Designing a minibinder for a Streptomyces phosphatase

The starting design is a 69-residue minibinder that lays two helices and their connecting loop against a Streptomyces protein of the low molecular weight phosphatase family. All structures here are models, and each gain, loss or tie in binding is computed rather than measured.

Target sequence: MHVLFVCTGNICRSPFAERLMRHWLAPLGGTLTLSSAGTHAVQGAAMSAGSARLLRELGADEAEFTSRQLTPQLLASVDLVLAMALEHRRKVVDMSPSHLRRAFTLRELAHLAGQLPADAWPSSAADRWYNIAQLAAAARSLGDPLSPAAYDVIDPYGQGEEAYVHMAHQVVPAVETLVDVTLRRMH

Starting binder sequence: MIDHRRLFMILIRLLGIVSNPEFLEEAIEIYEELFEKYREEFEGTEEEKEFKRQIRRQRRRLRRLRRRQ

Structure prediction before any mutation:
């Protein structure tokens, strides 16, 4: 299963989220392919220093990252899109309408998945990831959604250390929730 | 497996860097919700005591930051 993280530049938000999830999903091995791309990327750029520093503090690998442009060809291999903000999800769906039900903002997916009881999930981590989009869609019809602003991750570019830290405050709990609900063993 | 005690200590330290009151308020709310989810894991630990102390400190700081407006 291929999961793609999407933001604008592919240097601050989506690399941070992807590498953090990769770090915490390491026990899953090769079950998932994680990657990231930008809706308006500078092709071949390094990850931002702010995101790289935060990954190091969390013990995650920040090395050997290179930004890339989102294309329809890339999306053809993607099973699930995790957009950093609503505008990124919209651009993904505009580019590939077949992803309409397989594209979420990261924070919305984490919120919806976190509301589901343990017995709503399949028994294996692989099947949990395979079904997460369908389960999240069902959860959306059961509860009141957060405001659109609650689902967006701040763009920290050019805004200094405080903005990067706030990006981490928004991303880390969302990634933690997705990892927890998919790797947790329940009797 | 995520080491939640260590994670929360990192997140709490990062919280002290934030001076924007909207950012600080959002972060406090996020951390309280996440902590409640793992309350049993923290009950009786030094990390629980430190988390609660820091949240109280940051809520006082948030109130001070907002009075300036």
């Amino acid at each position: 299963m291929h999961v793609l993280f999407v933001c604008t530049g592919n240097i601050c938000r989506s690399p941070f989220a992807e590498r953090l999830m990769r770090h915490w999903l390491a026990p899953l091995g090769g079950t998932l392919t994680l990657s990231s791309a930008g809706t308006h990327a500078v092709q071949g750029a390094a990850m931002s220093a702010g995101s790289a520093r935060l990954l190091r503090e969390l013990g995650a690998d920040e090395a050997e990252f290179t930004s890339r442009q989102l294309t329809p060809q890339l999306l053809a291999s993607v099973d699930l899109v995790l957009a950093m903000a609503l505008e990124h999800r919209r651009k993904v769906v505009d580019m590939s309408p077949s992803h309409l039900r397989r594209a979420f903002t990261l924070r919305e997916l984490a919120h919806l998945a976190g509301q589901l009881p343990a017995d709503a999930w399949p028994s294996s981590a692989a099947d949990r990831w395979y079904n997460i989009a369908q389960l999240a869609a069902a959860a959306r019809s059961l509860g009141d959604p957060l405001s659109p602003a609650a689902y967006d991750v701040i763009d920290p570019y050019g805004q200094g250390e405080e903005a990067y830290v706030h990006m981490a405050h928004q991303v880390v709990p969302a990634v933690e929730t997705l990892v927890d609900v998919t790797l947790r063993r329940m009797h | 497996m995520i080491d939640h005690r260590r994670l929360f200590m990192i997140l709490i330290r990062l919280l002290g860097i934030v001076s924007n009151p909207e950012f600080l308020e959002e972060a406090i709310e996020i951390y309280e919700e996440l902590f409640e989810k793992y309350r049993e894991e923290f009950e009786g630990t030094e990390e629980e005591k430190e988390f609660k102390r820091q949240i109280r400190r940051q809520r006082r700081r948030l109130r001070r930051l907002r009075r300036r407006q």

The binder's first helix covers target Trp24, Leu58, Val165 and Val172, and the connecting loop meets target Glu162. The second helix runs past target His166, His169 and Pro173 to the acidic pair Glu176 and Asp180. Each round makes substitutions in the incumbent, the best binder so far, and is compared with it.

What does V18Y/F23N do to the starting design?

Prediction: The variant underperforms in silico and is dropped. Binder Val18 touches only target Glu162, whereas tyrosine also reaches Val165 and hydrogen bonds with His166 and His169. Binder Asn23 gains a hydrogen bond to target His166 but gives up the phenylalanine's contacts with Ile154 and Glu162, which may outweigh the gains.

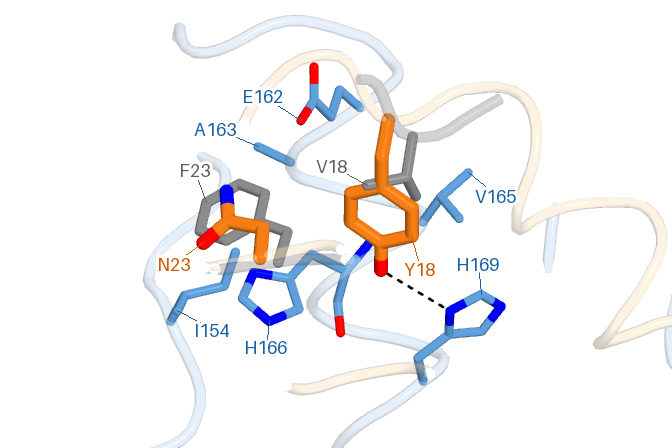
V18Y/F23N near target Ile154, Glu162, His166 and His169, with old side chains gray, new ones orange and target residues blue. These views use one predicted model apiece and draw its polar contacts as dashes; the text counts only contacts that most of the models share.

How does H4R/F23Q fare?

Prediction: Predicted affinity is lower, so the starting design stays. Binder Arg4 replaces histidine's hydrogen bond to target Glu176 with salt bridges to Glu176 and Asp180, while binder Lys37 loses its bridge to Asp180. Gln23, like asparagine, bonds to target His166 but leaves Ile154, hinting that a polar amide is a poor substitute for the ring.

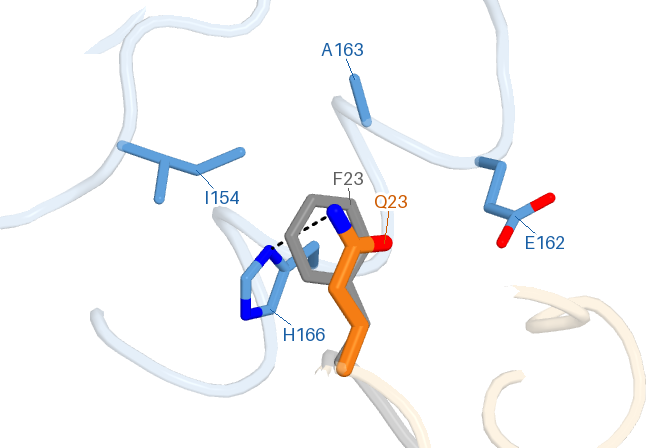
F23Q beside target Ile154, Glu162 and His166.

What follows from L7R/N20Y?

Prediction: The modelled interface deteriorates sharply, and the pair is discarded. Binder Leu7 lies against target Trp24 and Val172; arginine abandons Val172 and pairs with Glu176. Binder Tyr20 keeps asparagine's backbone bond to target Glu162. The first helix also loses contacts with target Leu54, Glu57 and Leu58, suggesting that a charge in this nonpolar patch unsettles it.

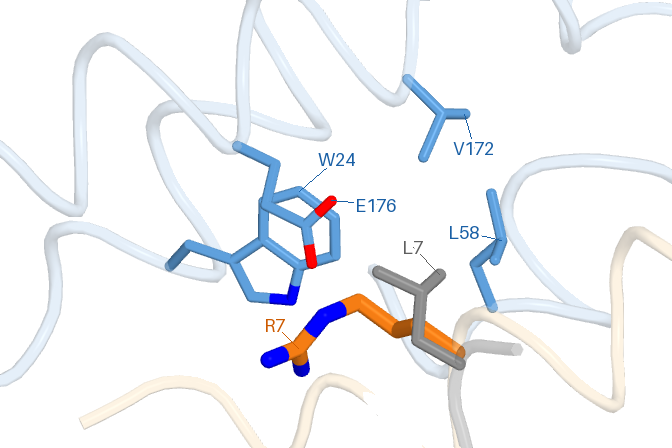
L7R among target Trp24, Leu58, Val172 and Glu176.

What happens with I17Y/S19P?

Prediction: This is a much poorer predicted binder and is set aside. Binder Tyr17 keeps isoleucine's contact with target Val165 but not Glu161. Proline has no backbone NH, and Pro19 loses serine's backbone hydrogen bond to target Glu162. Binder Asn20 loses its bond too, so the loop probably comes unanchored.

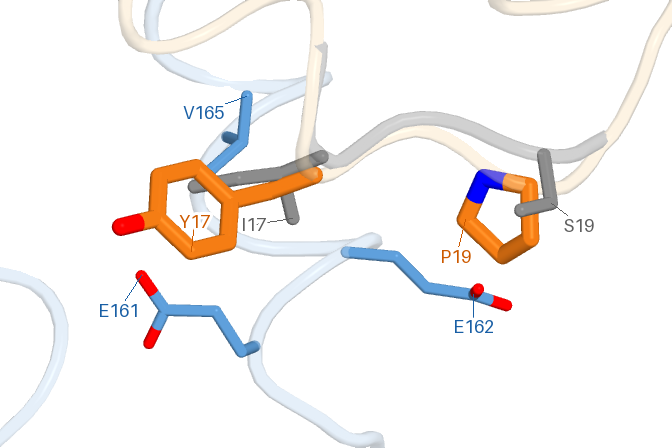
I17Y/S19P beside target Glu161, Glu162 and Val165.

What is the effect of E26K/Y38F?

Prediction: The pair is predicted to be strongly deleterious and is not kept. Binder Glu26 forms a salt bridge with target Arg107 and hydrogen bonds with His166 and Gln170; lysine, of opposite charge, finds no lasting partner. Binder Phe38 still touches target Glu176 but lacks the hydroxyl that bonds to Glu176 and Asp180. Either loss could contribute.

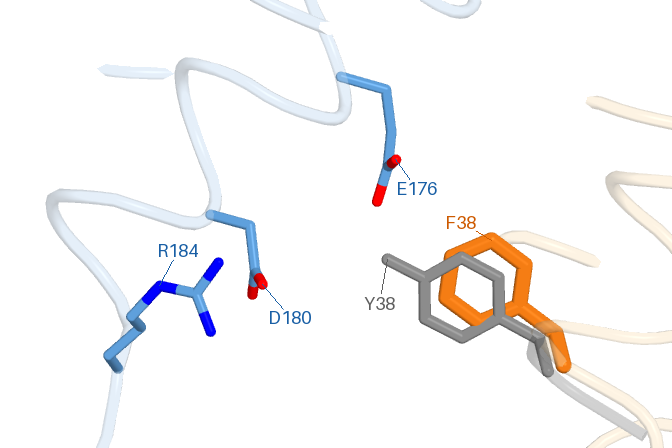
Y38F near target Glu176, Asp180 and Arg184.

And if the pair is E26K/I30Y?

Prediction: It underperforms by a wide margin in silico, leaving the incumbent in place. Binder Lys26 again forfeits the glutamate's network, while Tyr30 rests on target Pro173 as isoleucine does. The binder shifts, and its Phe23 leaves target Ile154 and Glu162. Two large losses sharing E26K implicate the charge reversal, though neither isolates it.

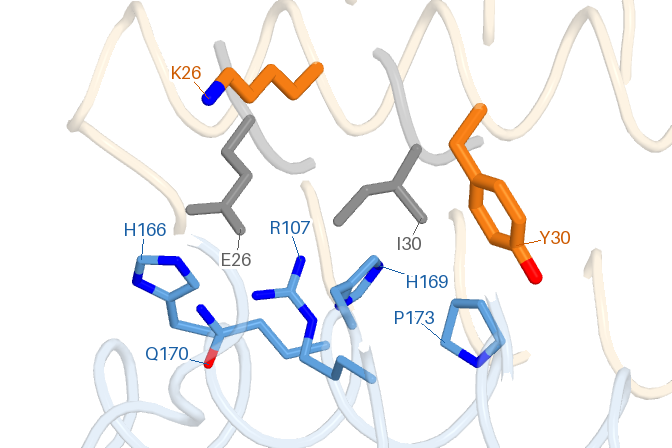
E26K/I30Y near target Arg107, His166, Gln170 and Pro173.

How does I30L/K37R compare?

Prediction: The modelled interface improves, and this variant becomes the incumbent. Binder position 30 moves its contact from target Pro173 to Gln170. Binder Arg37 keeps lysine's salt bridges to target Glu176 and Asp180 and adds a hydrogen bond to Thr177. Arginine's broad charged group plausibly suits this cluster of acceptors, but the credit belongs to the pair.

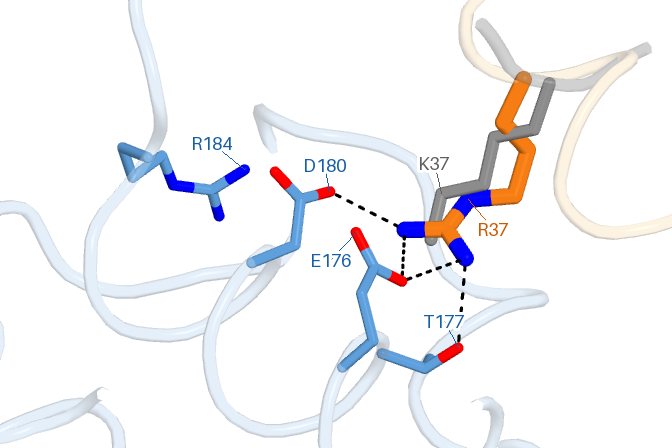
K37R beside target Glu176, Thr177 and Asp180.

What does V18Y/L34F do on that background?

Prediction: Predicted affinity is higher, and both substitutions are carried forward. Binder Tyr18 again extends beyond valine's reach to target Val165, His166 and His169, while Phe34 covers target Pro173 and Glu176 as leucine does. Binder Leu11 and Leu15 now meet target His169, and Tyr31 leaves it. Since V18Y appears in both a gain and a loss, F23N looks the likelier cause of the first round's result, though the backgrounds differ.

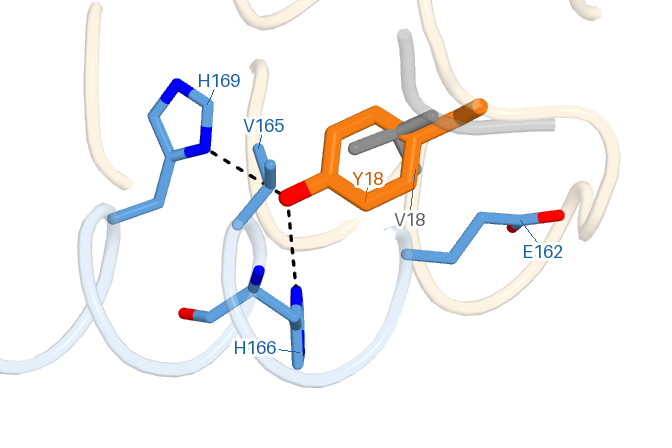
V18Y against target Glu162, Val165, His166 and His169.

What comes of F34I/Y38I?

Prediction: The result is a far poorer predicted binder, and the incumbent stands. Binder Ile34 keeps target Pro173 but, unlike phenylalanine, misses Glu176. Ile38 loses tyrosine's hydrogen bond to that glutamate and has no stable contact. These shorter, branched side chains seem unable to span the gap.

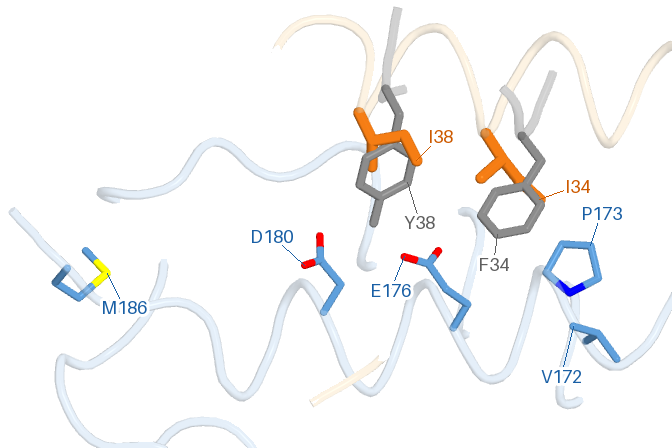
F34I/Y38I near target Pro173, Glu176 and Asp180.

How does the design respond to I2H/I17F?

Prediction: The modelled interface deteriorates markedly, so neither substitution is kept. Binder Ile2 nestles against target Trp24, Glu176 and Val179; histidine hydrogen bonds to Glu176 but leaves both nonpolar partners. Binder Phe17 retains isoleucine's contacts and adds target Glu161, while Ile10 loses target Glu57 and Leu58. Lost hydrophobic cover is a plausible cause.

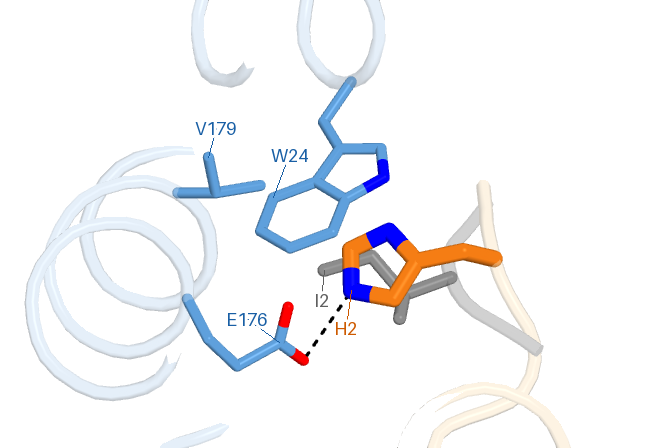
I2H beside target Trp24, Glu176 and Val179.

Where does F34G/Y38K lead?

Prediction: Predicted affinity is much lower, and the variant is dropped. Glycine removes the binder ring that covers target Pro173 and Glu176, and may loosen the helix. Binder Lys38 swaps tyrosine's hydrogen bond for a salt bridge to target Glu176, but binder Arg37 loses its hold on Glu176 and Thr177.

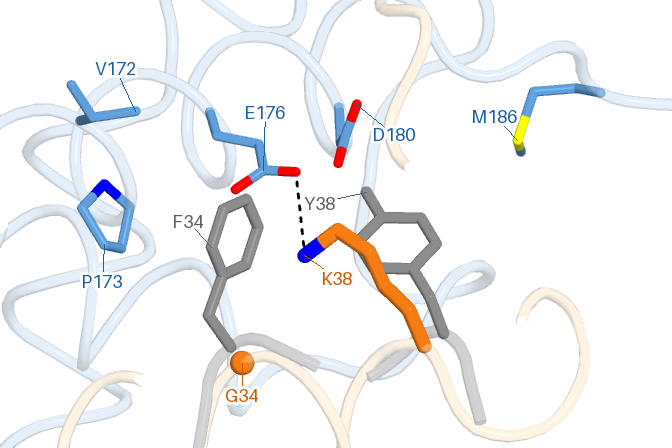
F34G/Y38K near target Pro173, Glu176 and Asp180.

What about L15I/Y38F?

Prediction: The incumbent outperforms this variant in silico. Binder Leu15 leans on target His169, which isoleucine only grazes. Binder Phe38 stays against target Glu176 without tyrosine's hydrogen bond. Both substitutions look conservative, yet each weakens a specific contact.

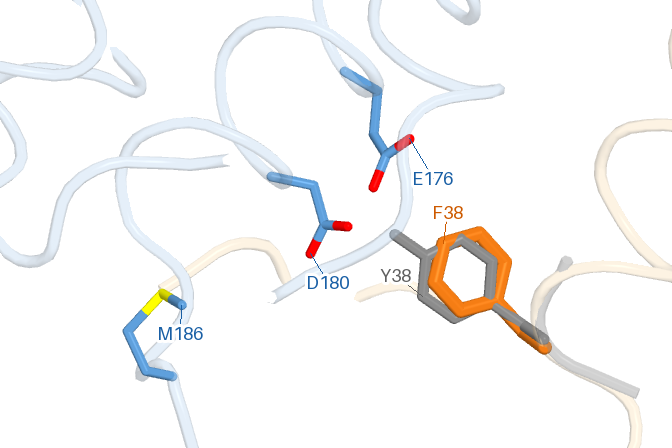
Y38F beside target Glu176, Asp180 and Met186.

Does L11M/Y38R make a difference?

Prediction: The pair is predicted to be roughly neutral and is not adopted. Binder Met11 preserves leucine's contacts with target His169 and Val172 and adds Ala168. Binder Arg38 replaces tyrosine's hydrogen bond with salt bridges to target Glu176 and Asp180. Both appear to fit, although the added contacts bring no clear gain.

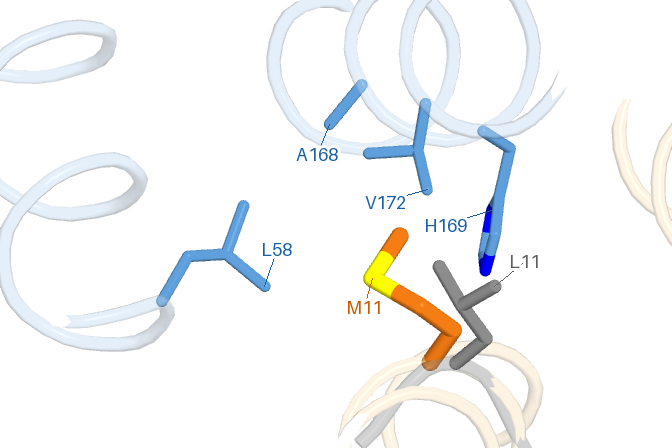
L11M among target Leu58, Ala168, His169 and Val172.

How does R13Y/Y38W turn out?

Prediction: Predicted affinity is about the same, and the incumbent remains. Binder Tyr13 gives up arginine's salt bridge to target Glu57, and binder Glu26 loses its bridge to target Arg107. Binder Trp38 still hydrogen bonds to target Glu176 and spreads onto Asp180 and Arg184. Either the larger ring compensates or those bridges matter little here.

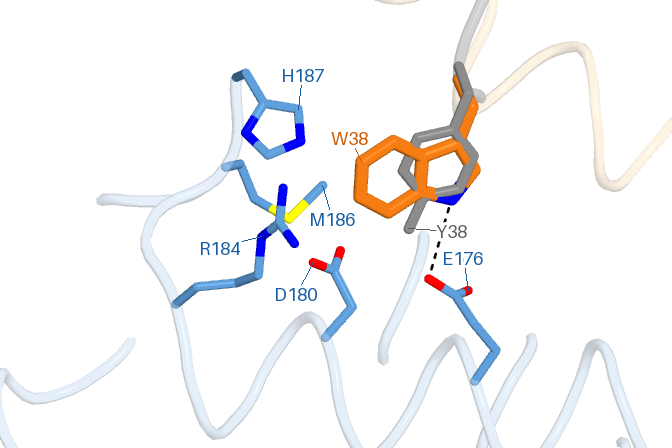
Y38W near target Glu176, Asp180 and Arg184.

What does F23E/Y38R bring?

Prediction: It is predicted to be highly deleterious and is discarded. Binder Glu23 loses phenylalanine's contact with target Ile154 and puts a negative charge near target Glu162. Binder Arg38 again bridges target Glu176 and Asp180, though Arg37 loses its bridge to the latter. Because Y38R is tolerated alongside L11M, F23E is the likelier cause.

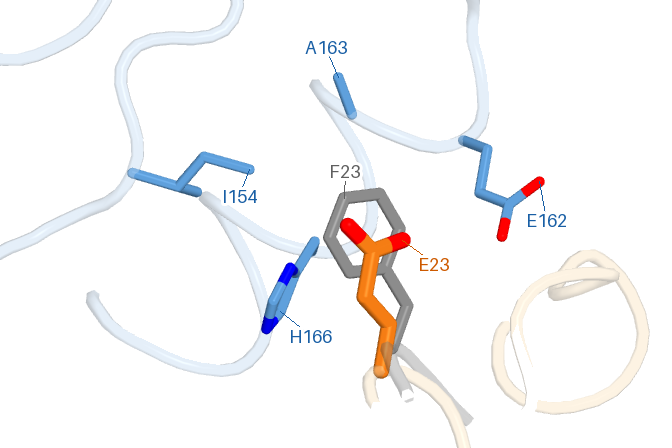
F23E beside target Ile154, Glu162 and His166.

What is the outcome of L11F/R13E?

Prediction: This poorer predicted binder does not displace the incumbent. Binder Phe11 adds target Pro173 but loses leucine's backbone hydrogen bond to His169. Binder Glu13 cannot pair with target Glu57 as arginine does. That bridge also disappears in the neutral R13Y round, so the added negative charge or the bulk at position 11 may matter more.

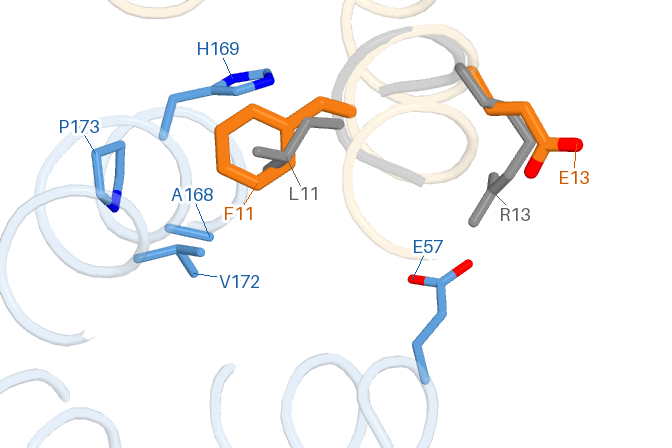
L11F/R13E near target Glu57, His169, Val172 and Pro173.

The best design overall is the incumbent from round eight, carrying V18Y/I30L/L34F/K37R. It far outperforms the starting design in silico, and its interface is modelled with confidence.

Final binder sequence: MIDHRRLFMILIRLLGIYSNPEFLEEAIELYEEFFERYREEFEGTEEEKEFKRQIRRQRRRLRRLRRRQ

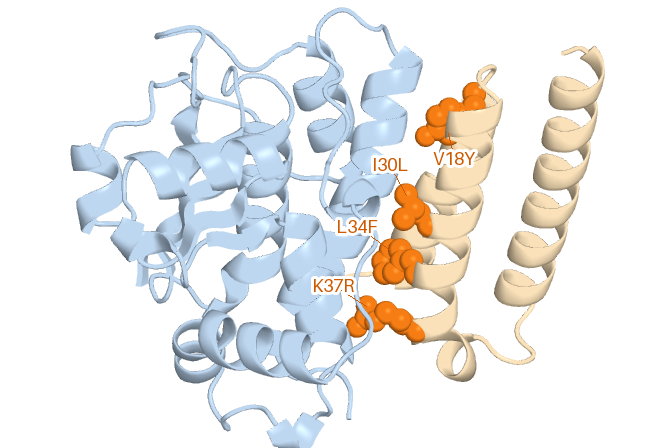
The final complex, with the target pale blue, the binder pale orange and side chains that differ from the start as orange spheres.

What does this target want from a binder? Because substitutions come in pairs, preferences at single positions are inferences. Along the first helix, the predictions favor nonpolar side chains: binder Ile2 and Leu7 against target Trp24, leucine or methionine at 11 against Val172, and Leu15 against His169. In the loop they favor Tyr18 reaching target His166 and His169, with the backbone at 19 and 20 free to bond to target Glu162.

Along the second helix, they favor binder Phe23 against target Ile154, Glu26 facing Arg107, His166 and Gln170, Leu30 beside Gln170, Phe34 over Pro173, and Arg37 at Glu176, Thr177 and Asp180. Binder position 38 seems to suit a large hydrogen bond donor, such as tyrosine, tryptophan or arginine, provided its neighbors stay seated. The predictions disfavor polar or charged residues at binder positions 2, 7 and 23, proline at 19, charge reversal at 13 or 26, and smaller side chains at 34.